Q: The target is a pyridoxamine 5'-phosphate oxidase putative domain-containing protein from Actinomycetota: MSVKIVPDALSEHLLGREFVYLVTHNGERSHVVALRPTINAATLRFEQTGRTPLANVVSNQLVTLTWAPCDEKYAHEHARYSVVADGVAVVDGEAIIVTVTNAVLHRPA

The starting binder is a nanobody: EVQLVESGGRLVRTGGSLRLSCAASGFTSSLVQMGWFRQAPGKEREVVAAINLNTDSTWHADFVKGRFTISRDNAKNTVYLQMNSLKPEDTAVYYCAAISISSYPSAPKYWGQGTQVTVSS

A model of the two together, with the target as the first chain:
């Protein structure tokens, strides 16, 4: 079950979610890393991702982001849902900048 | 729509230098990153270098660091790859690529037709 999120309002759903999994690809395999970005509207900035995410992003800009459910005490509407987002990534020096193009609240099937 | 045209590929000797150009046209104001890829016969395509069009920061693959440099002109419409100390293993078709973020719902990657670089021993 999925509920659409407007990308610019993403942060309204992230209170209490400590980190995000950034999924990048090189055409042969996916790489997953847990990170804490800075967020402004639909844009996330990741410092210090390591070399593999940087190389993957330059090779394939399409990324997936996922946040785990958080504690219900954080009082946003869907704390027990995961957040799943699609994004386009570019590099800025050793940073990765992700622009979210689609996001949903998703509960386990 | 964005179109990319590469130029500058040719035959050079080992140790030589070459400068590739990629001209972008069309709705280029939405482009956020451009880069160079290469593909040798029978090999997978691999990323060589990229430049962030908003910040001018650059990224180079380890196998070309110190030898190749990506750059662009002041108008942001042309990017270059300066290739020094060329080796036979640099022989490949070199492709320019660009990313736009303003295309909803996805951000397509645009590709040029490629330019052949051949490095003879």

Where do they meet?

A: On a target helix bearing Ala55, Val58 and Ser59, the adjoining Gln61, and a strand from Val88 to Asp92. The binder's Trp59 and framework cover the helix, its Gln33, Asn52, Thr55 and Ser57 hydrogen-bond to the strand, and CDR3 reaches target Gln61 and Val88. Numbering runs sequentially along each chain, without an antibody scheme. All structures and outcomes here are computed, not measured.

Q: Call the best design so far the reference, and take residues as the binder's unless assigned to the target. Does combining p.Ser57Asp, p.Trp59Tyr and p.Tyr104Arg favour binding or disfavour it?

A: Strongly disfavours it, in the prediction. Ser57 hydrogen-bonds to target Asp92, so an aspartate there may be repelled, while tyrosine offers the helix less surface than Trp59. The variant has no reliable pose to confirm either idea.

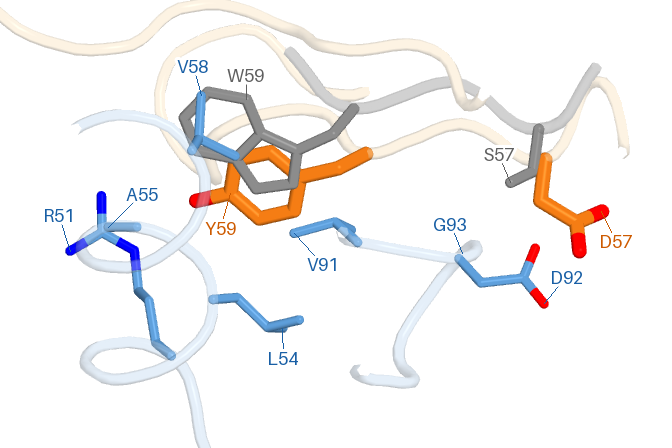
Mutations p.Trp59Tyr and p.Ser57Asp, old side chains gray and new ones orange, with target Ala55, Val58 and Asp92 in blue. Throughout, dashed lines are the polar contacts of just the one model drawn; some don't hold up in repeat predictions, and the text doesn't count them.

Q: Is p.Ile99Leu with p.Ile101Leu and p.Ala107Phe bad news for binding?

A: Yes, predicted binding drops. Ala107 sits against target Val88, its backbone bonded to target Gln61. Phenylalanine may be too large there, though the new contacts are uncertain.

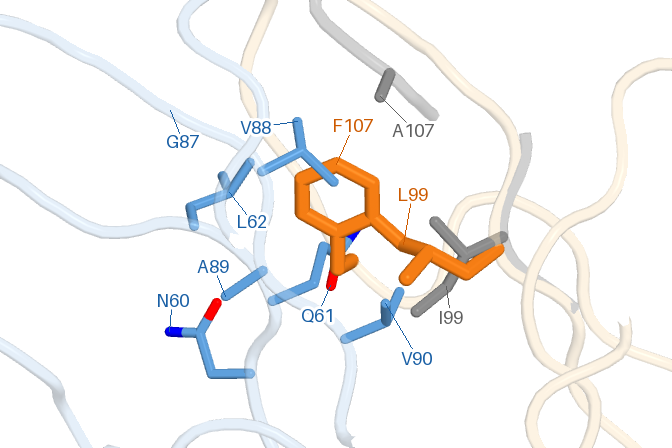
Mutations p.Ala107Phe and p.Ile99Leu, overlaid on the reference pose, with target Gln61 and Val88.

Q: I'm deciding whether to order the p.Ile99Leu, p.Tyr104Arg, p.Pro105Gly variant. Does it bind better or worse?

A: Better, as modelled, so it becomes the reference and all three mutations carry forward. Leu99 keeps isoleucine's contact with target Gln61. Arg104 loses tyrosine's faint touch on target Thr101, while Gly105 grazes that residue, as proline does, and also target Val88. Leucine's shape or a more flexible loop may help, but the contacts don't explain the gain.

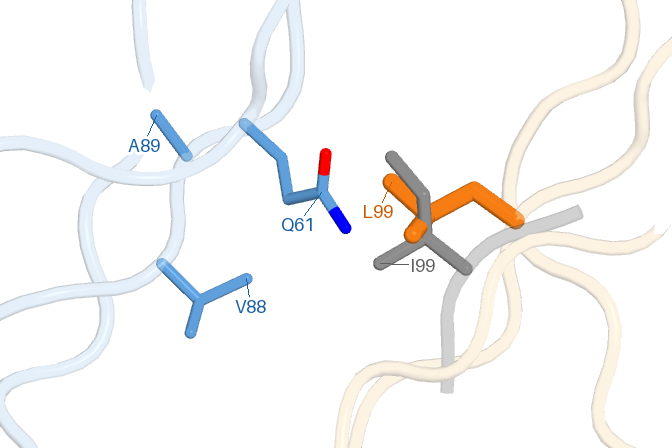
Mutation p.Ile99Leu with target Gln61, Val88 and Ala89.

Q: Give me a call on p.Ile101Val, p.Ser103Thr and p.Ala107Leu: keep, cut, or indifferent?

A: Cut; computed binding worsens sharply, with no dependable pose. Ile101 and Ala107 both rest on target Val88, and shrinking one while enlarging the other may spoil that fit.

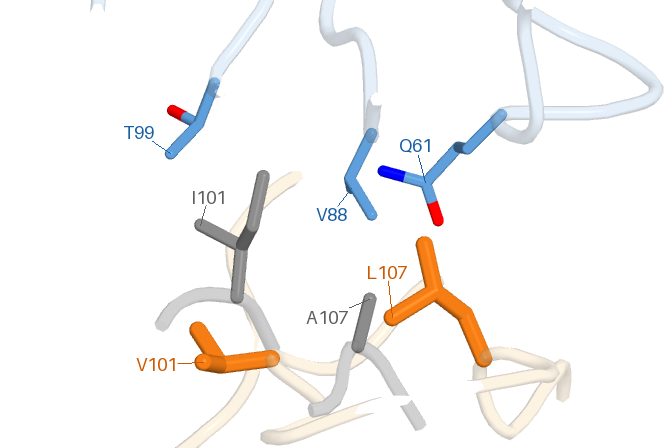
Mutations p.Ala107Leu and p.Ile101Val with target Gln61 and Val88.

Q: Explain whether the p.Gln33Leu, p.Thr55Lys, p.Trp59Ser variant gains or loses affinity.

A: It loses much predicted affinity, and its placement is unclear. Leucine cannot make Gln33's hydrogen bond to the backbone of target Val91, and serine probably leaves the helix poorly covered. Lysine, despite a suitable charge, may be too long to replace Thr55 against target Asp92.

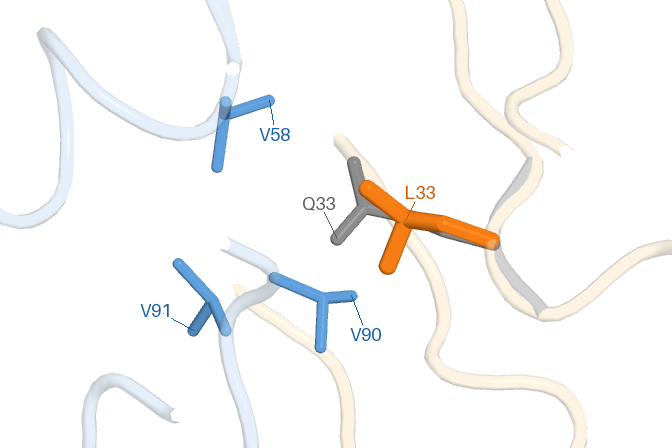
Mutation p.Gln33Leu, overlaid on the reference pose, with target Val90 and Val91.

Q: Do p.Thr55Asn, p.Leu99His and p.Gly105Gln weaken or strengthen binding?

A: They weaken it greatly in the model, leaving the pose unresolved. Thr55's bond to target Asp92 and Leu99's fit against target Gln61 may both depend on side-chain shape.

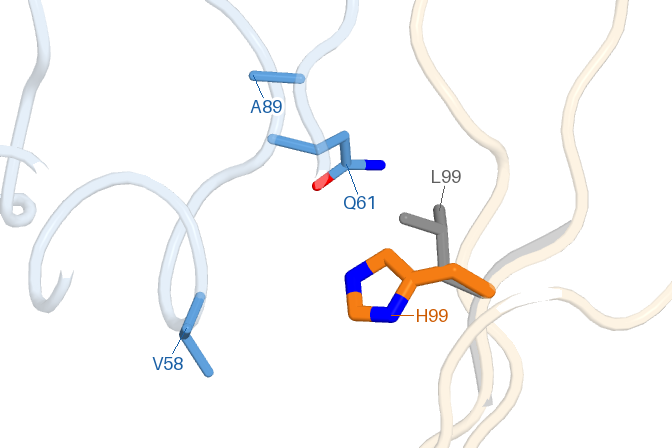
Mutation p.Leu99His, overlaid on the reference pose, with target Val58 and Gln61.

Q: Do p.Asn52Lys, p.Trp59Glu and p.Gly105Glu favour binding or disfavour it?

A: They are predicted to disfavour it heavily. No clear pose emerges, but lysine probably forfeits Asn52's bond to the backbone of target Val91, and glutamate puts charge where Trp59 covers the target's nonpolar Ala55 and Val58.

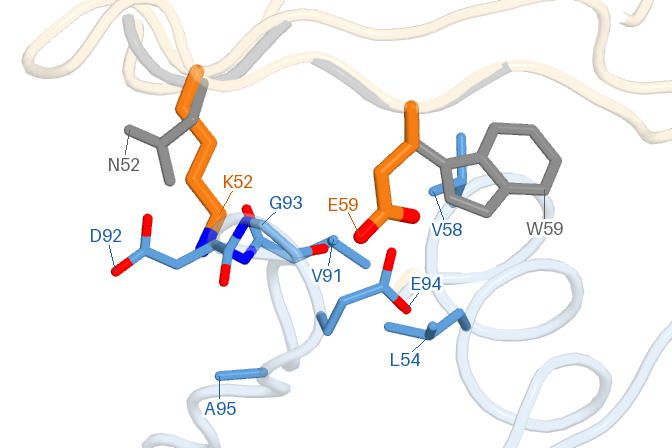
Mutations p.Trp59Glu and p.Asn52Lys, overlaid on the reference pose, with target Val58 and Val91.

Q: Are p.Ser30Gly, p.Leu99Thr and p.Lys109Ser bad news?

A: Yes, modelled binding falls. Thr99 still meets target Gln61, but Ser109 loses lysine's hydrogen bonds to that residue and to the backbone of target Val58 and Ser59. The binder shifts, gaining some packing on the helix while Ile101 leaves target Val88. Lysine's reach may help hold CDR3 in place.

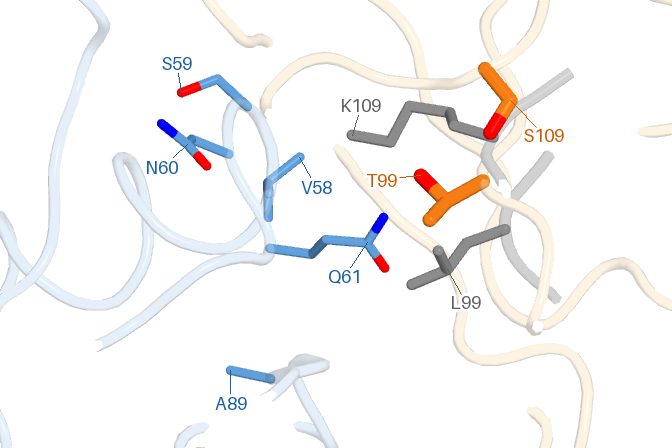
Mutations p.Lys109Ser and p.Leu99Thr with target Val58, Ser59 and Gln61.

Q: If I order p.Leu99Phe, p.Ile101Leu and p.Ser103Gly together, should I expect better or worse binding?

A: Expect much worse. Leu99 lies against target Gln61, where a rigid aromatic ring may not fit. Without a trustworthy pose, the other mutations cannot be excluded as causes.

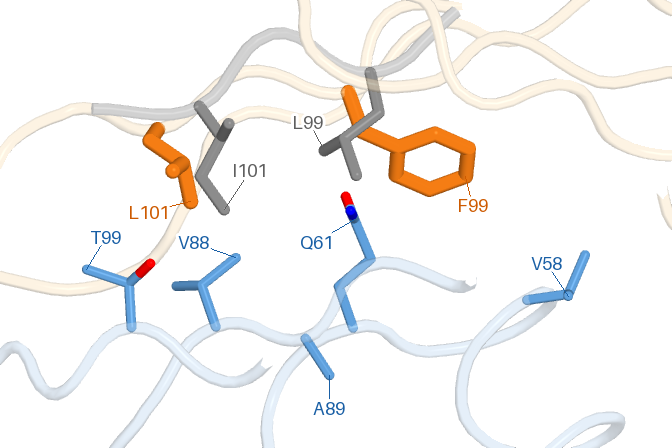
Mutations p.Leu99Phe and p.Ile101Leu with target Gln61 and Val88.

Q: Keep, cut, or indifferent on p.Ser57Asn, p.Trp59Asn and p.Gly105Ile?

A: Cut; predicted binding falls steeply, and the arrangement is uncertain. Asparagine lacks Trp59's broad nonpolar face, and at position 57 it may be too long to copy serine's bonds to target Asp92 and Gly93.

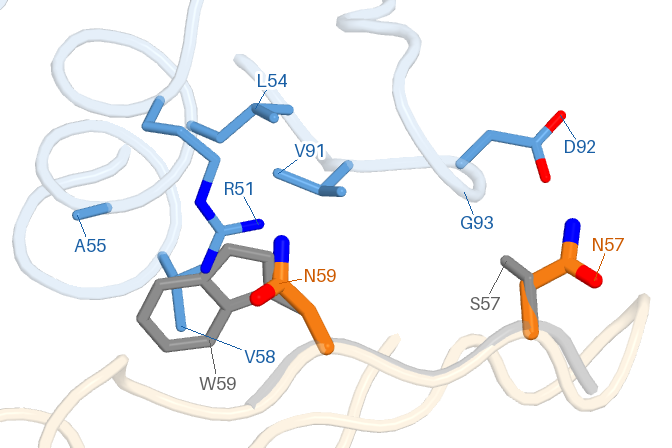
Mutations p.Trp59Asn and p.Ser57Asn, overlaid on the reference pose, with target Val58, Asp92 and Gly93.

Q: Does the p.Leu99Asn, p.Ile101Tyr, p.Ser103Met variant gain or lose affinity?

A: It loses a great deal of computed affinity. Asn99 and Tyr101 retain contact with target Gln61 and Val88 respectively, and Met103 newly reaches target Thr101. However, Ala107 loses its hold on target Gln61 and Val88, suggesting that the new side chains displace that part of the loop.

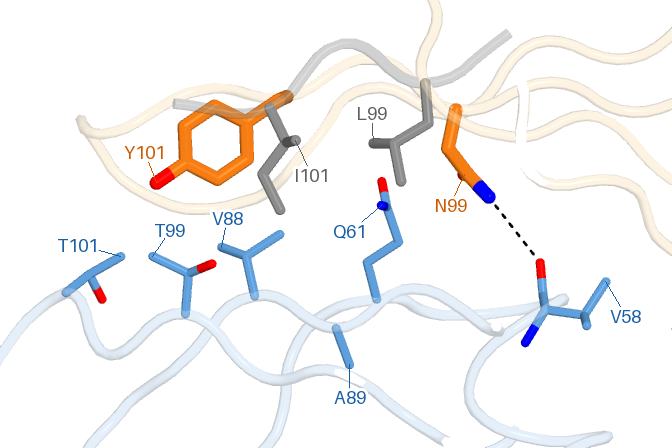
Mutations p.Leu99Asn and p.Ile101Tyr with target Gln61, Val88 and Thr101.

Q: Do p.Asn52Lys, p.Ile101Leu and p.Arg104Ser weaken or strengthen binding?

A: They weaken predicted binding severely. Asn52's short amide bonds to the target backbone at Val91, and a long lysine may not fit that space. This is inference, as the variant cannot be placed reliably.

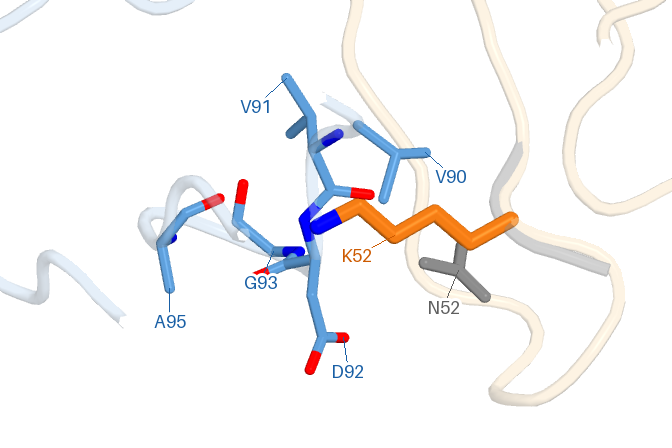
Mutation p.Asn52Lys, overlaid on the reference pose, with target Val91 and Asp92.

Q: Is binding favoured or disfavoured by p.Asn52Ser, p.Leu99Ile and p.Lys109Pro?

A: Strongly disfavoured in the model, with no settled pose. Serine may fall short of target Val91, and proline cannot supply Lys109's hydrogen bonds at the helix end. Ile99 is accommodated in the starting design, so it seems a lesser suspect.

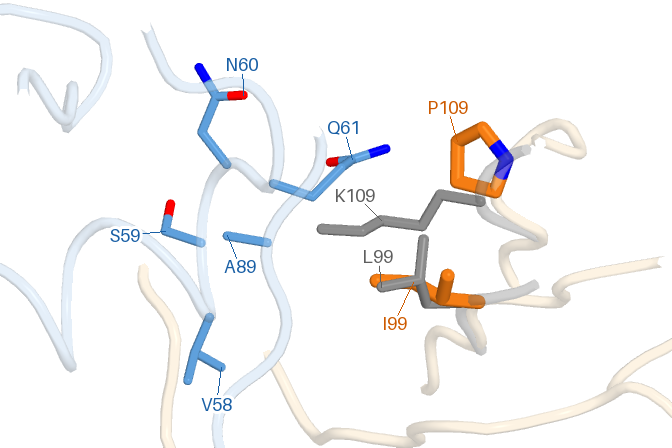
Mutations p.Lys109Pro and p.Leu99Ile, overlaid on the reference pose, with target Val58, Ser59 and Gln61.

Q: Is the combination of p.Asn52Asp, p.Ser57His and p.Gly105Leu bad news?

A: Yes, very bad for predicted binding. The geometry is doubtful, but aspartate lacks Asn52's hydrogen-bond donor and brings negative charge near target Asp92, while histidine may crowd the spot where Ser57 bonds.

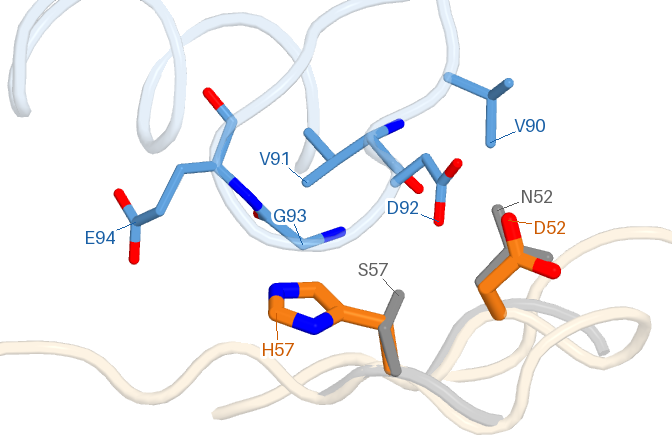
Mutations p.Ser57His and p.Asn52Asp, overlaid on the reference pose, with target Val91, Asp92 and Gly93.

Q: I'm considering ordering p.Asn52His with p.Ile101Tyr and p.Lys109Asn. Better or worse than the reference?

A: Far worse, by prediction, and no credible pose results. The mutations may disturb the bonds from Asn52 and Lys109 to the target backbone while adding bulk against target Val88.

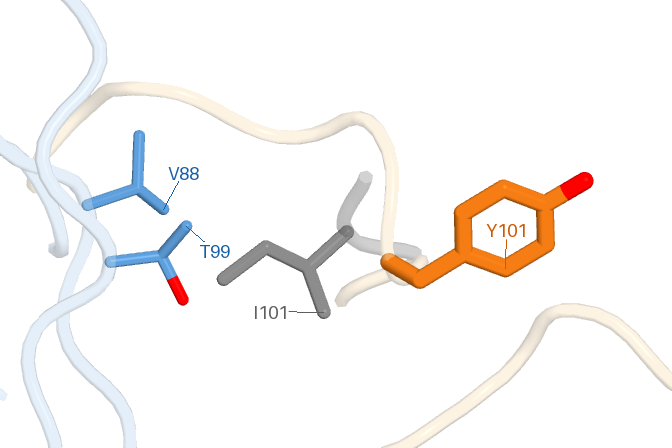
Mutation p.Ile101Tyr, overlaid on the reference pose, with target Val88 and Thr99.

Q: What is your call on p.Thr55Val, p.Ile101Leu and p.Arg104Glu?

A: Cut; modelled binding is much poorer, and the pose shifts. Valine resembles threonine but lacks its hydroxyl, so Val55 only brushes target Asp92 and the hydrogen bond disappears, a plausible cause. Leu101 still meets target Val88. Position 104 has no stable contact before or after, though reversing its charge could matter.

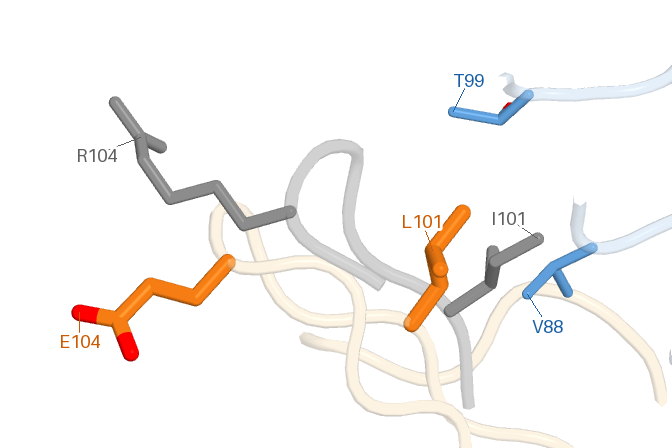
Mutations p.Ile101Leu and p.Arg104Glu with target Val88 and Thr99.

Q: Explain whether p.Ser30Asp, p.Ile101Leu and p.Pro108Gln bring a gain or loss of affinity.

A: A predicted gain, so this variant becomes the reference, with all three retained. Leu101 rests on target Val88 as isoleucine does, and positions 30 and 108 still have no lasting target contact. Val47 picks up target Ala55, while Ala107 loses its backbone bond to target Gln61. A subtle reseating may help, but no single mutation can be credited.

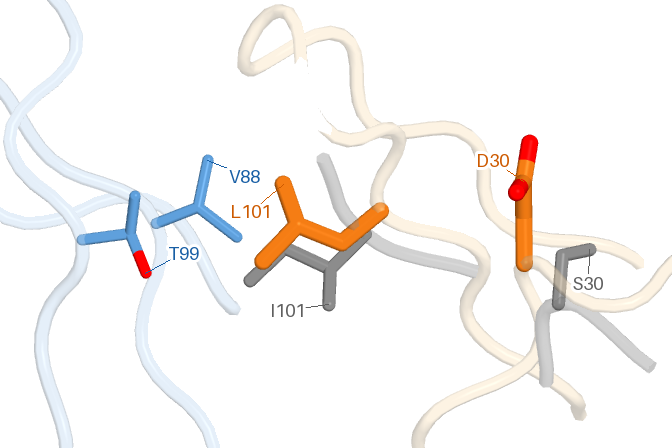
Mutations p.Ile101Leu and p.Ser30Asp with target Val88 and Thr99.

Q: Do p.Gln33Met, p.Asn52Val and p.Gly105Tyr weaken or strengthen binding?

A: They weaken computed binding greatly. Gln33 and Asn52 both hydrogen-bond to the backbone of target Val91, and nonpolar replacements presumably give that up, although the new pose is undetermined.

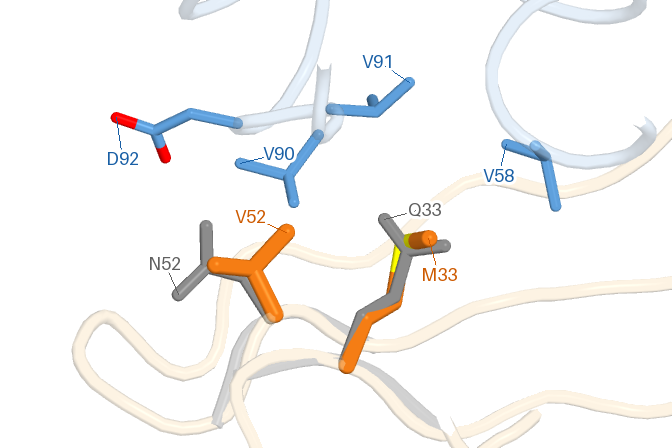
Mutations p.Gln33Met and p.Asn52Val, overlaid on the reference pose, with target Val90 and Val91.

Q: Do p.Gln33Trp, p.Asn52Lys and p.Leu99Val favour binding or disfavour it?

A: They strongly disfavour it in the prediction, which offers no firm placement. Larger side chains replace the same two amides and may crowd the strand, while valine may reach target Gln61 less well than leucine.

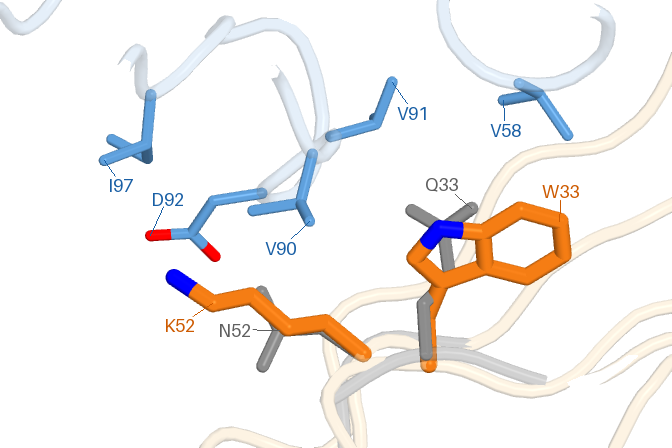
Mutations p.Gln33Trp and p.Asn52Lys, overlaid on the reference pose, with target Val90, Val91 and Asp92.

Q: Which design is best overall?

A: The one carrying p.Ser30Asp, p.Ile99Leu, p.Ile101Leu, p.Tyr104Arg, p.Pro105Gly and p.Pro108Gln. It is predicted to bind far better than the start, with moderate confidence in its interface.

Its sequence is: EVQLVESGGRLVRTGGSLRLSCAASGFTSDLVQMGWFRQAPGKEREVVAAINLNTDSTWHADFVKGRFTISRDNAKNTVYLQMNSLKPEDTAVYYCAALSLSSRGSAQKYWGQGTQVTVSS

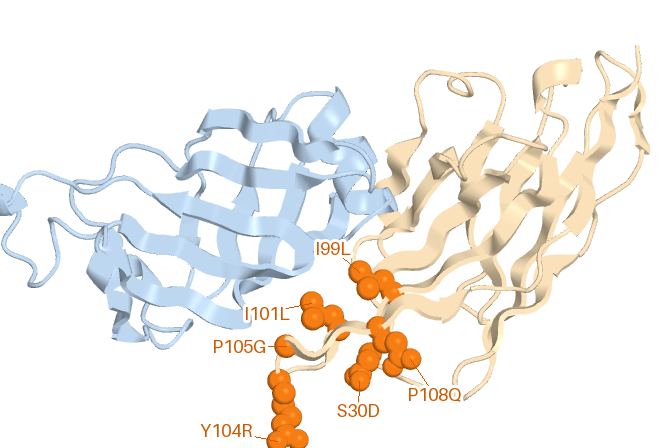
The whole final complex, target pale blue and binder pale orange, with side chains that differ from the start as orange spheres.

Q: What does this target want from a binder?

A: Along the strand, the predictions favour neutral hydrogen-bonding side chains: the amides of Gln33 and Asn52 for the backbone of target Val91, and the small hydroxyls of Thr55 and Ser57 for target Asp92. On the helix, they favour broad nonpolar cover from Trp59, with Lys109 reaching the target backbone. Phe37, Val47 and Ala50 also pack there, and Asp62 forms a salt bridge with target Arg51, but no variant tests these.

In CDR3, they favour medium aliphatic side chains, Leu99 against target Gln61 and Leu101 against target Val88, beside a small Ala107. Because mutations come in groups, each preference is an inference. The changes to avoid appear to be rings at 99 or 101, bulk at 107, smaller residues at 59 or 109, and charged, bulky or nonpolar replacements at 33, 52, 55 and 57.